# Mutating a nanobody against a Helicobacter MORN repeat variant

The target was a MORN repeat variant from Helicobacter, possibly a single domain of the protein.

Target sequence: MGKITFKNSDEKGYEAIMKGYYESGKLKTEMTVKNDCLDGIAKEYYESGKLKMEGSYKDCGRDGVMKIYYESGNVKNELTASEDGQYDDKFYTEDGNLLGVVRYNGKAIESVKCAKKKLNDKEAKEIREKFIQLKLRQQDDEHDFIKKHCK

Starting nanobody, numbered sequentially along the chain: QVQLQESGGGLVQAGGSLRLSCAASGNSFSILYSGWYRQAPGKEREFVAGILDDGTTFYADSVKGRFTISRDNAKNTVYLQMNSLKPEDTAVYYCAVLAEDPGGGFLVKLYWGQGTQVTVSS

Predicted complex (target, then binder):
């Protein structure tokens, strides 16, 4: 079940709250749109009601830190956005150990770095290319990939 | 930039059917959500139906069981099959698409179509 509530701010703009629900009636997604832009806090929940994802948007773009959680409540990914579409995606185990960091520049994967293993230039190039191929499959286990290649 | 082209509106008698289409085009974008909204004169725009990128569908209570949203990913097109139409369904119907633009900053924007008139006569 889905719901959108429009807030009539003025004749020049609007605000809308978009909510999506599981078949059980539990809240699945919530986000705010202001004047055609994602703006404000966006959240996603597991069907259990536990927080799955929380991030902030400003003027259509990501703003600050976005966190993705395991259903246990521990951080799974921490994404830190910076200027001009550059961001880092930190990968964690369910126990809280950092596995690695993927750096993006726009949609491009700029680098893949391991938390406990320093990669030489050849290794860094290879892991990056393999990660790109993983992403092209669209059905991936990014955490398993990082864990495997950063051992 | 995402551009939306709506079609399929028109005049129909109560109990009839219409099929709306909304084709999305543009350079390199990812659709996260597609939906249909409607606005009758003097009223606020209201949600009708939506579909997420994982295929999950949503319906307003007033249209559930009568309207079906679907999509064709190869054509970036979303459809609204409207059956058992009633005079209270009369409105301008808008397609809306939440998409991630590949421009700098991974912009996420809600794009709107121009609207298509649906008129249901008694």
């Amino acid at each position: 079940m889905g719901k959108i509530t429009f807030k009539n701010s003025d004749e020049k703009g609007y605000e809308a709250i978009m909510k999506g629900y599981y078949e059980s009636g539990k809240l699945k997604t919530e986000m705010t749109v202001k004047n055609d832009c994602l703006d404000g806090i966006a959240k996603e929940y597991y069907e259990s009601g536990k927080l799955k994802m929380e991030g902030s948007y400003k003027d259509c773009g990501r703003d600050g830190v976005m966190k993705i959680y395991y259903e246990s409540g521990n951080v799974k990914n921490e994404l830190t956005a910076s200027e001009d579409g550059q961001y880092d995606d930190k990968f964690y185990t369910e126990d809280g150990n950092l596995l690695g960091v993927v750096r993006y520049n726009g949609k491009a994967i700029e680098s893949v770095k391991c938390a406990k293993k320093k990669l030489n230039d050849k290794e860094a190039k290879e892991i990056r290319e393999k990660f790109i191929q993983l992403k092209l499959r669209q059905q991936d286990d990014e955490h398993d990939f990082i864990k495997k290649h950063c051992k | 930039q995402v551009q939306l082209q709506e079609s399929g509106g028109g005049l129909v008698q109560a109990g009839g059917s219409l099929r709306l289409s909304c084709a999305a085009s543009g350079n390199s974008f990812s659709i996260l959500y597609s939906g249909w909204y409607r606005q009758a004169p003097g009223k606020e725009r209201e949600f009708v139906a939506g579909i997420l990128d994982d295929g999950t569908t949503f319906y307003a209570d007033s249209v559930k069981g009568r309207f079906t949203i679907s999509r064709d990913n190869a054509k970036n097109t979303v459809y609204l099959q409207m059956n058992s139409l009633k005079p209270e369904d009369t409105a301008v119907y808008y397609c809306a698409v939440l998409a991630e633009d590949p421009g700098g900053g991974f912009l996420v924007k809600l794009y709107w179509g121009q609207g298509t008139q649906v008129t249901v006569s008694s």

All structures and outcomes here were computed, and none was measured in an experiment.

## 1. T56H, F58L, L98Y and F106Y

In the binder's CDR2, T56 grazed target K28, and F58 lay against target M1, G2 and G20. In CDR3, L98 brushed target M31, while F106 rested on target Y87 and G106.

The variant ranked lower than the starting design. It had no reliable pose, so its contacts could not be read. Leucine may have covered less surface than F58, but any of the four mutations could have been responsible.

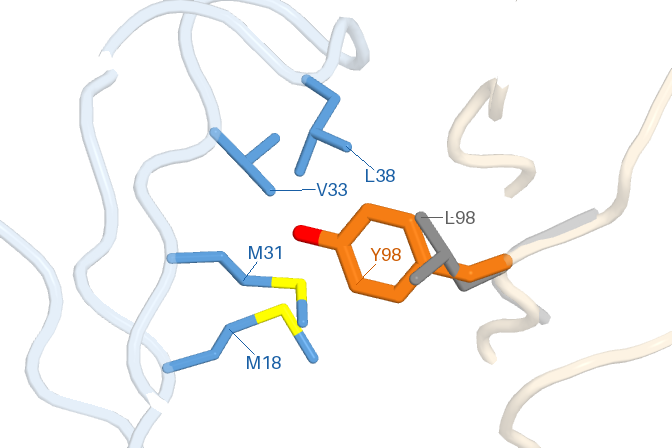
L98Y overlaid on the earlier pose near target M18, M31, V33 and L38, with the old side chain gray, the new one orange and target residues blue. Each close-up shows one of several predicted models, with close polar atoms joined by dashes; the description keeps to bonds found in a majority of the models.

## 2. F58M, Y59M, E100T and L110P

Besides F58, this variant changed Y59 and E100, which lightly touched target G2 and R62, respectively. CDR3 residue L110 packed against target V33 and D36 and shared a backbone hydrogen bond with D36.

Predicted binding was reduced, and the placement of the nanobody became uncertain. Proline lacks a backbone NH and could have disrupted the pairing with D36, though it was not tested alone.

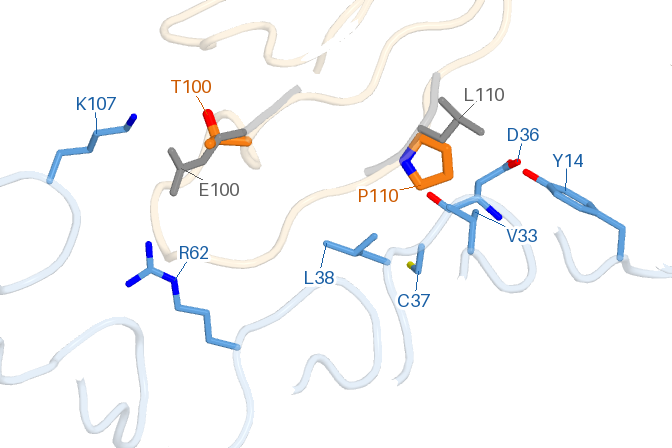
L110P and E100T overlaid on the earlier pose, with target V33, D36, R62 and K107.

## 3. S30R and T57L

S30 in CDR1 had no persistent contact with the target, and T57 in CDR2 only skimmed target M1.

This pair ranked higher and became the best design so far, so both mutations were carried forward. Neither R30 nor L57 held a stable contact, which left the gain unexplained.

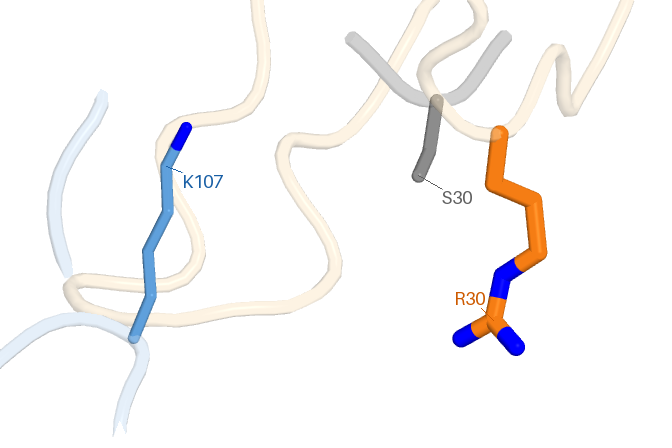
S30R shown with target K107.

## 4. Y33W, D101Q, G103Y and V108M

Binder Y33 in CDR1 lay on target M18. In CDR3, D101 formed a salt bridge with target K107, and G103 grazed target G106 and K107. V108 packed on target L38 and made backbone hydrogen bonds with L38 and C60.

The combination ranked below the best design so far. No dependable pose emerged. Glutamine removed the charge needed for the salt bridge and the other mutations added bulk, so either effect may have mattered.

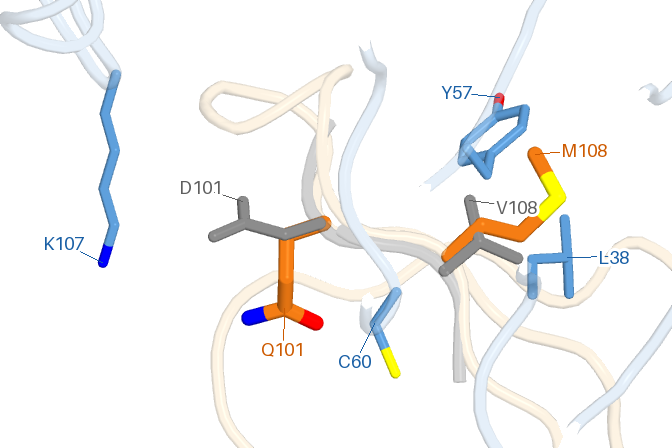
V108M and D101Q with target L38, Y57, C60 and K107.

## 5. T56Y, F106Y, K109Y and L110V

T56 was in slight contact with target K28, and F106 now sat against target R62 and Y87. Binder K109 leaned on target C60, while L110 touched target V33 and paired with the D36 backbone.

Predicted binding was greatly reduced, with no trustworthy pose. The added tyrosines may have crowded the interface, or the shorter valine may have fitted poorly against V33.

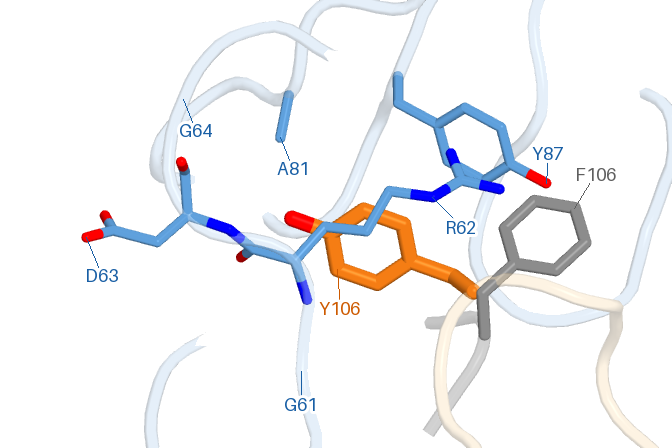
F106Y overlaid on the earlier pose among target G61, R62, D63 and Y87.

## 6. V108T

Binder V108 joined its backbone to target L38 and C60 and rested its side chain on L38. Threonine has nearly the same shape, with a hydroxyl in place of one methyl group.

The variant ranked lower. T108 kept both the backbone bonds and the contact with L38, so the likely cost was a polar group in a spot better suited to hydrocarbon.

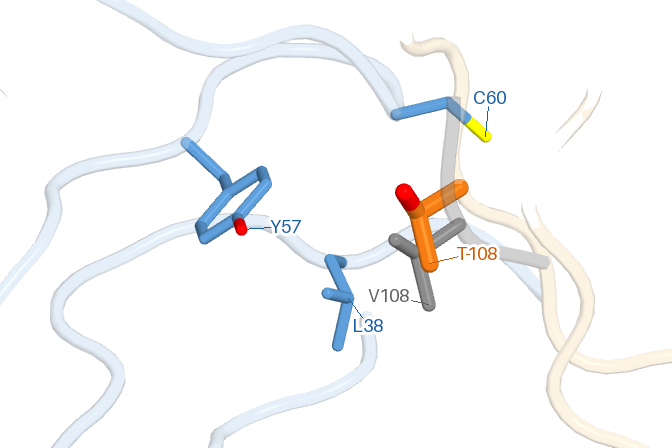
V108T beside target L38, Y57 and C60.

## 7. L98F and F106A

In the best design so far, L98 packed against target M31, and F106 against target R62 and Y87.

Together these mutations ranked far lower, and the complex could not be modelled with confidence. Alanine gave up most of the side chain at 106, while phenylalanine required more room at 98. The two effects could not be separated.

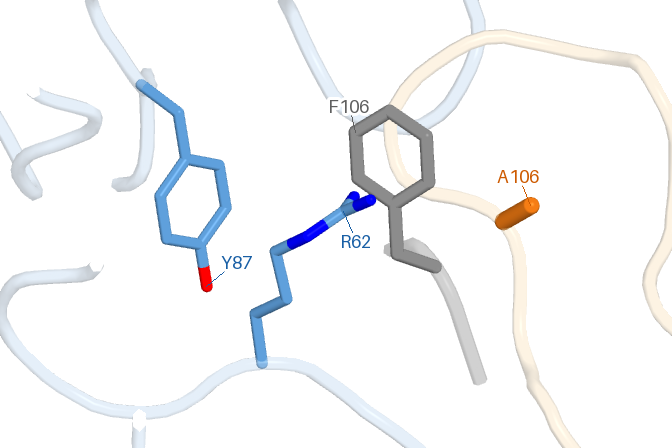
F106A with target R62 and Y87.

## 8. D101R

This mutation reversed the charge of binder D101, the salt-bridge partner of target K107.

Predicted binding was reduced. R101 found no lasting contact with the target. Losing the attraction to the lysine probably hurt, and repulsion between positive charges may have added to the cost.

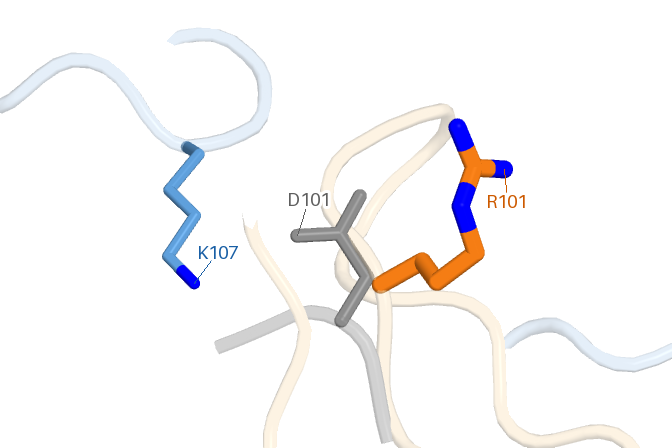
D101R shown with target K107.

## 9. G103K and L110R

Binder G103 lay at the edge of target G106 and K107, and L110 sat against target V33.

The variant ranked far below the best design so far and had no credible pose. Both mutations introduced positive charge in potentially awkward places, one near a target lysine and the other against a nonpolar side chain.

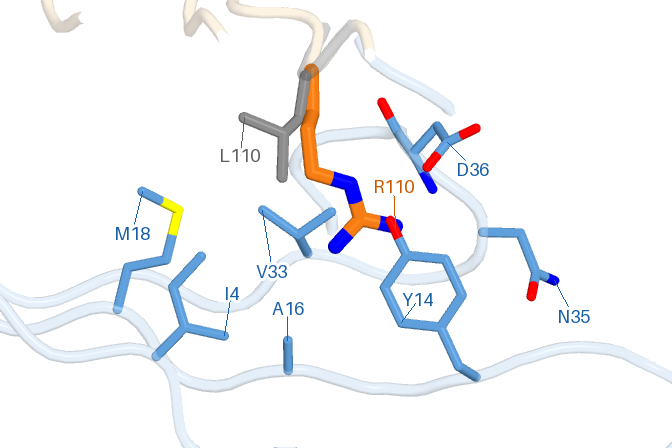
L110R overlaid on the earlier pose near target I4, Y14, M18, V33 and D36.

## 10. V108K

A long, charged lysine replaced the binder valine that packed on target L38.

With this mutation alone, predicted binding was reduced and the pose became uncertain. Together with V108T, the result suggested that the surface at L38 prefers a nonpolar partner.

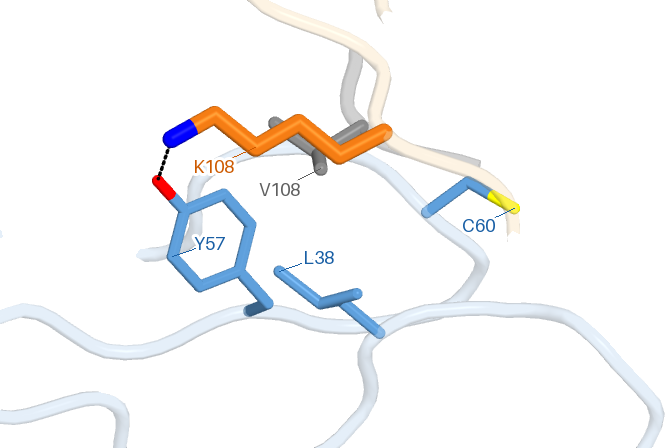
V108K beside target L38, Y57 and C60.

## 11. D101A and G104S

Binder D101 was paired with target K107, and the nearby G104 just reached target G106 and K107.

This variant ranked lower. Neither A101 nor S104 kept a consistent contact. As with D101R, the lost salt bridge was a plausible cause, although replacing glycine could also have restricted the loop.

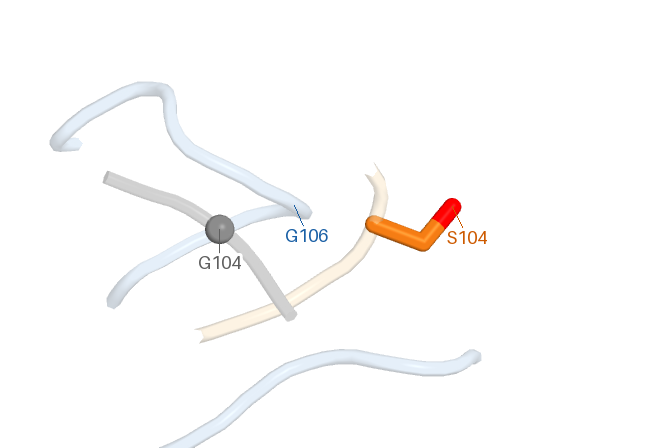
G104S near target G106, with the old binder overlaid on the new pose.

## 12. G103S, V108I, K109Y and L110Y

Binder G103 skirted target G106 and K107. V108, K109 and L110 ran along target L38, C60 and V33, respectively, held there by backbone hydrogen bonds from 108 and 110.

Predicted binding was sharply reduced, and no convincing pose remained. Enlarging three consecutive side chains may have kept this stretch from lying close enough to pair with the target backbone.

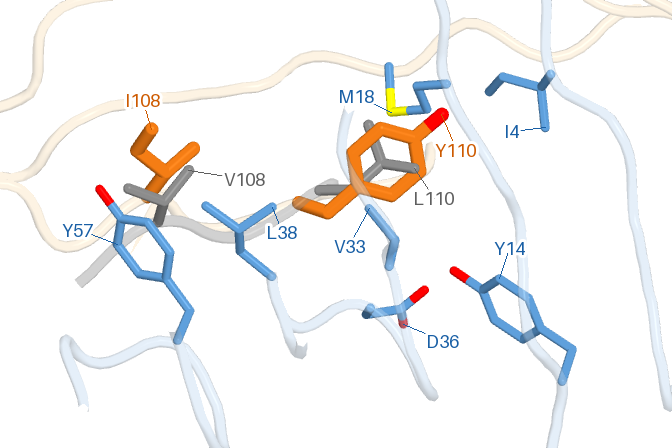
L110Y and V108I overlaid on the earlier pose, with target Y14, M18, V33, D36 and L38.

## 13. F29Y, F58V, L107F and L110F

Binder F29 had no regular target contact, whereas F58 covered target M1 and G2. Binder L107 touched target C60, and L110 touched target V33.

The variant ranked far lower, without a well-defined pose. A rigid ring at 110 may have fitted badly, as tyrosine may have done, but shrinking F58 was another candidate.

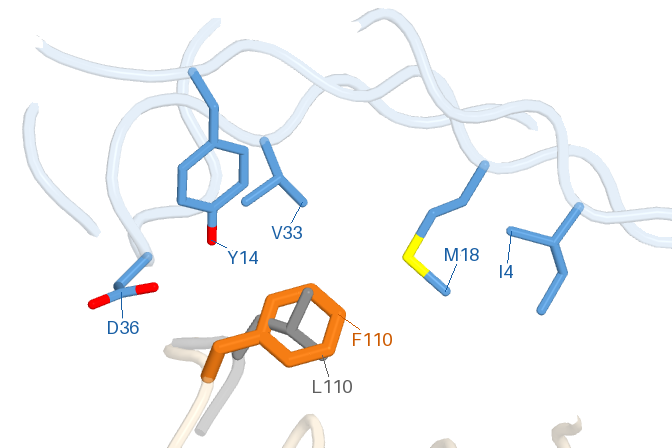
L110F among target I4, Y14, M18, V33 and D36.

## 14. L110M

Binder L110, which lay on target V33 and bonded to the D36 backbone, became methionine, a nonpolar residue with a longer, unbranched side chain.

Predicted binding was greatly improved, and this became the best design so far. M110 preserved the backbone bond and packed on both V33 and D36. Elsewhere, framework R45 gained a backbone hydrogen bond to target N8, T56 settled on target M1, and L57 paired its backbone with target G2.

Methionine's flexibility probably let the whole nanobody seat better. The proline, valine, arginine, tyrosine and phenylalanine variants were consistent with a need for a pliable nonpolar chain here, though each carried other mutations too.

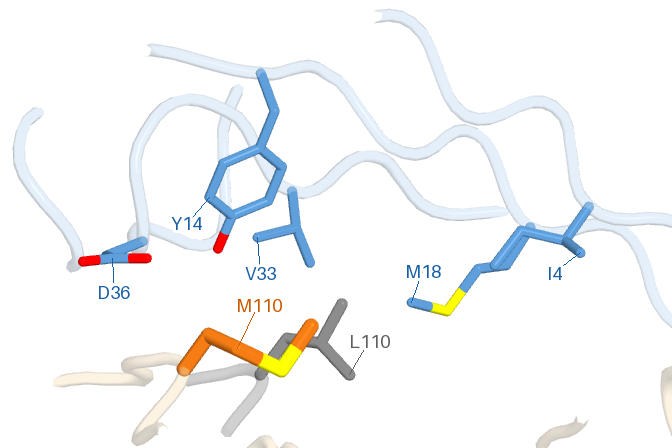
L110M among target I4, Y14, M18, V33 and D36.

## 15. S28I, I31L, F106L and L107K

In CDR1, S28 and I31 made no sustained contact with the target. In CDR3, F106 lay against target R62 and Y87, and L107 against target C60.

The variant ranked higher than the best design so far, and all four mutations were kept. I28 packed on target Q138, and L31 made a backbone hydrogen bond to it. Binder N27 now reached target L136, and F29 reached target I109, K135 and L136.

In CDR3, L106 lay on target Y104 and G106. Binder K107 retained the C60 contact and added a hydrogen bond to the backbone of target D59, while framework W112 lost its hydrogen bond to target Y14. The broader CDR1 interface may have outweighed that loss, but no single mutation could be credited.

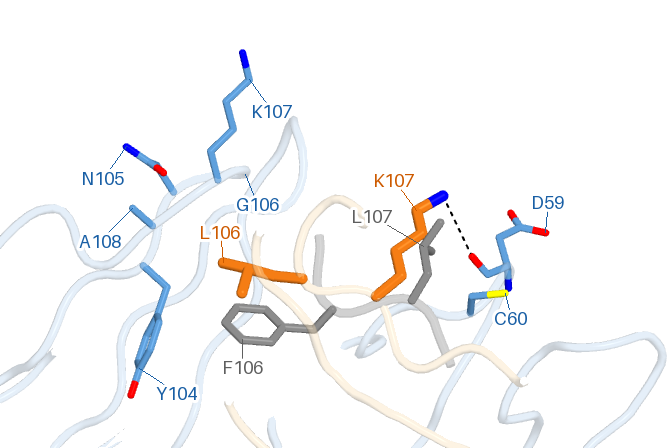
F106L and L107K with target D59, C60, Y104 and G106.

## The resulting design

The best design overall carried S28I, S30R, I31L, T57L, F106L, L107K and L110M. It ranked far higher than the start, and its interface was predicted with confidence.

Its sequence: QVQLQESGGGLVQAGGSLRLSCAASGNIFRLLYSGWYRQAPGKEREFVAGILDDGTLFYADSVKGRFTISRDNAKNTVYLQMNSLKPEDTAVYYCAVLAEDPGGGLKVKMYWGQGTQVTVSS

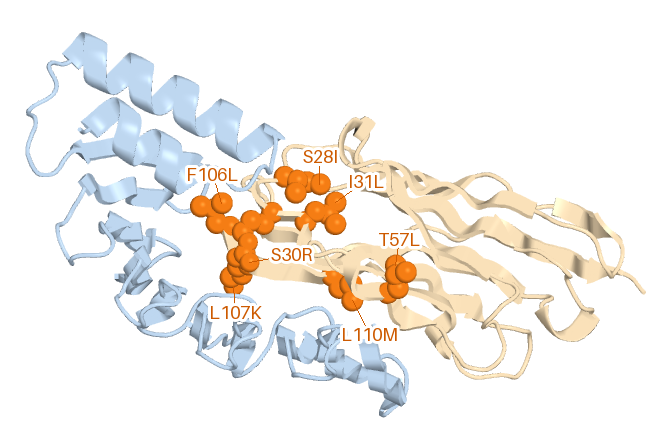
The whole final complex, with the target pale blue, the binder pale orange and side chains that differ from the start as orange spheres.

## What this target wants from a binder

The predictions favor a CDR3 whose backbone pairs with target L38 and C60 at position 108 and with target D36 at position 110. The clearest side-chain preferences were valine at 108, against L38, and methionine at 110, against V33.

Around that stretch, the final model placed binder L98 on target M31, V33 and L38. Binder Y33 and F58 covered target M18, with F58 extending over target G2 to I4, and framework Y37 and F47 met target F6. None of these was mutated alone, so their nonpolar and aromatic character is supported mainly by the modelled contacts. The same caution applies to leucine at 106, lysine at 107 and the nonpolar CDR1 residues near target K135, L136 and Q138.

Acidic binder residues suited the target's basic ones, with D54 meeting K28 and E100 meeting R62. Aspartate was also preferred to arginine at 101, although its salt bridge to target K107 was not among the final contacts. Binder R30 ended up near the like charge of target R62, a possible weakness.

The predictions argue against polar or charged side chains at 108 and positive charge at 101. More tentatively, they disfavor proline, rings, charge or a shorter side chain at 110, and replacing the ring at 58.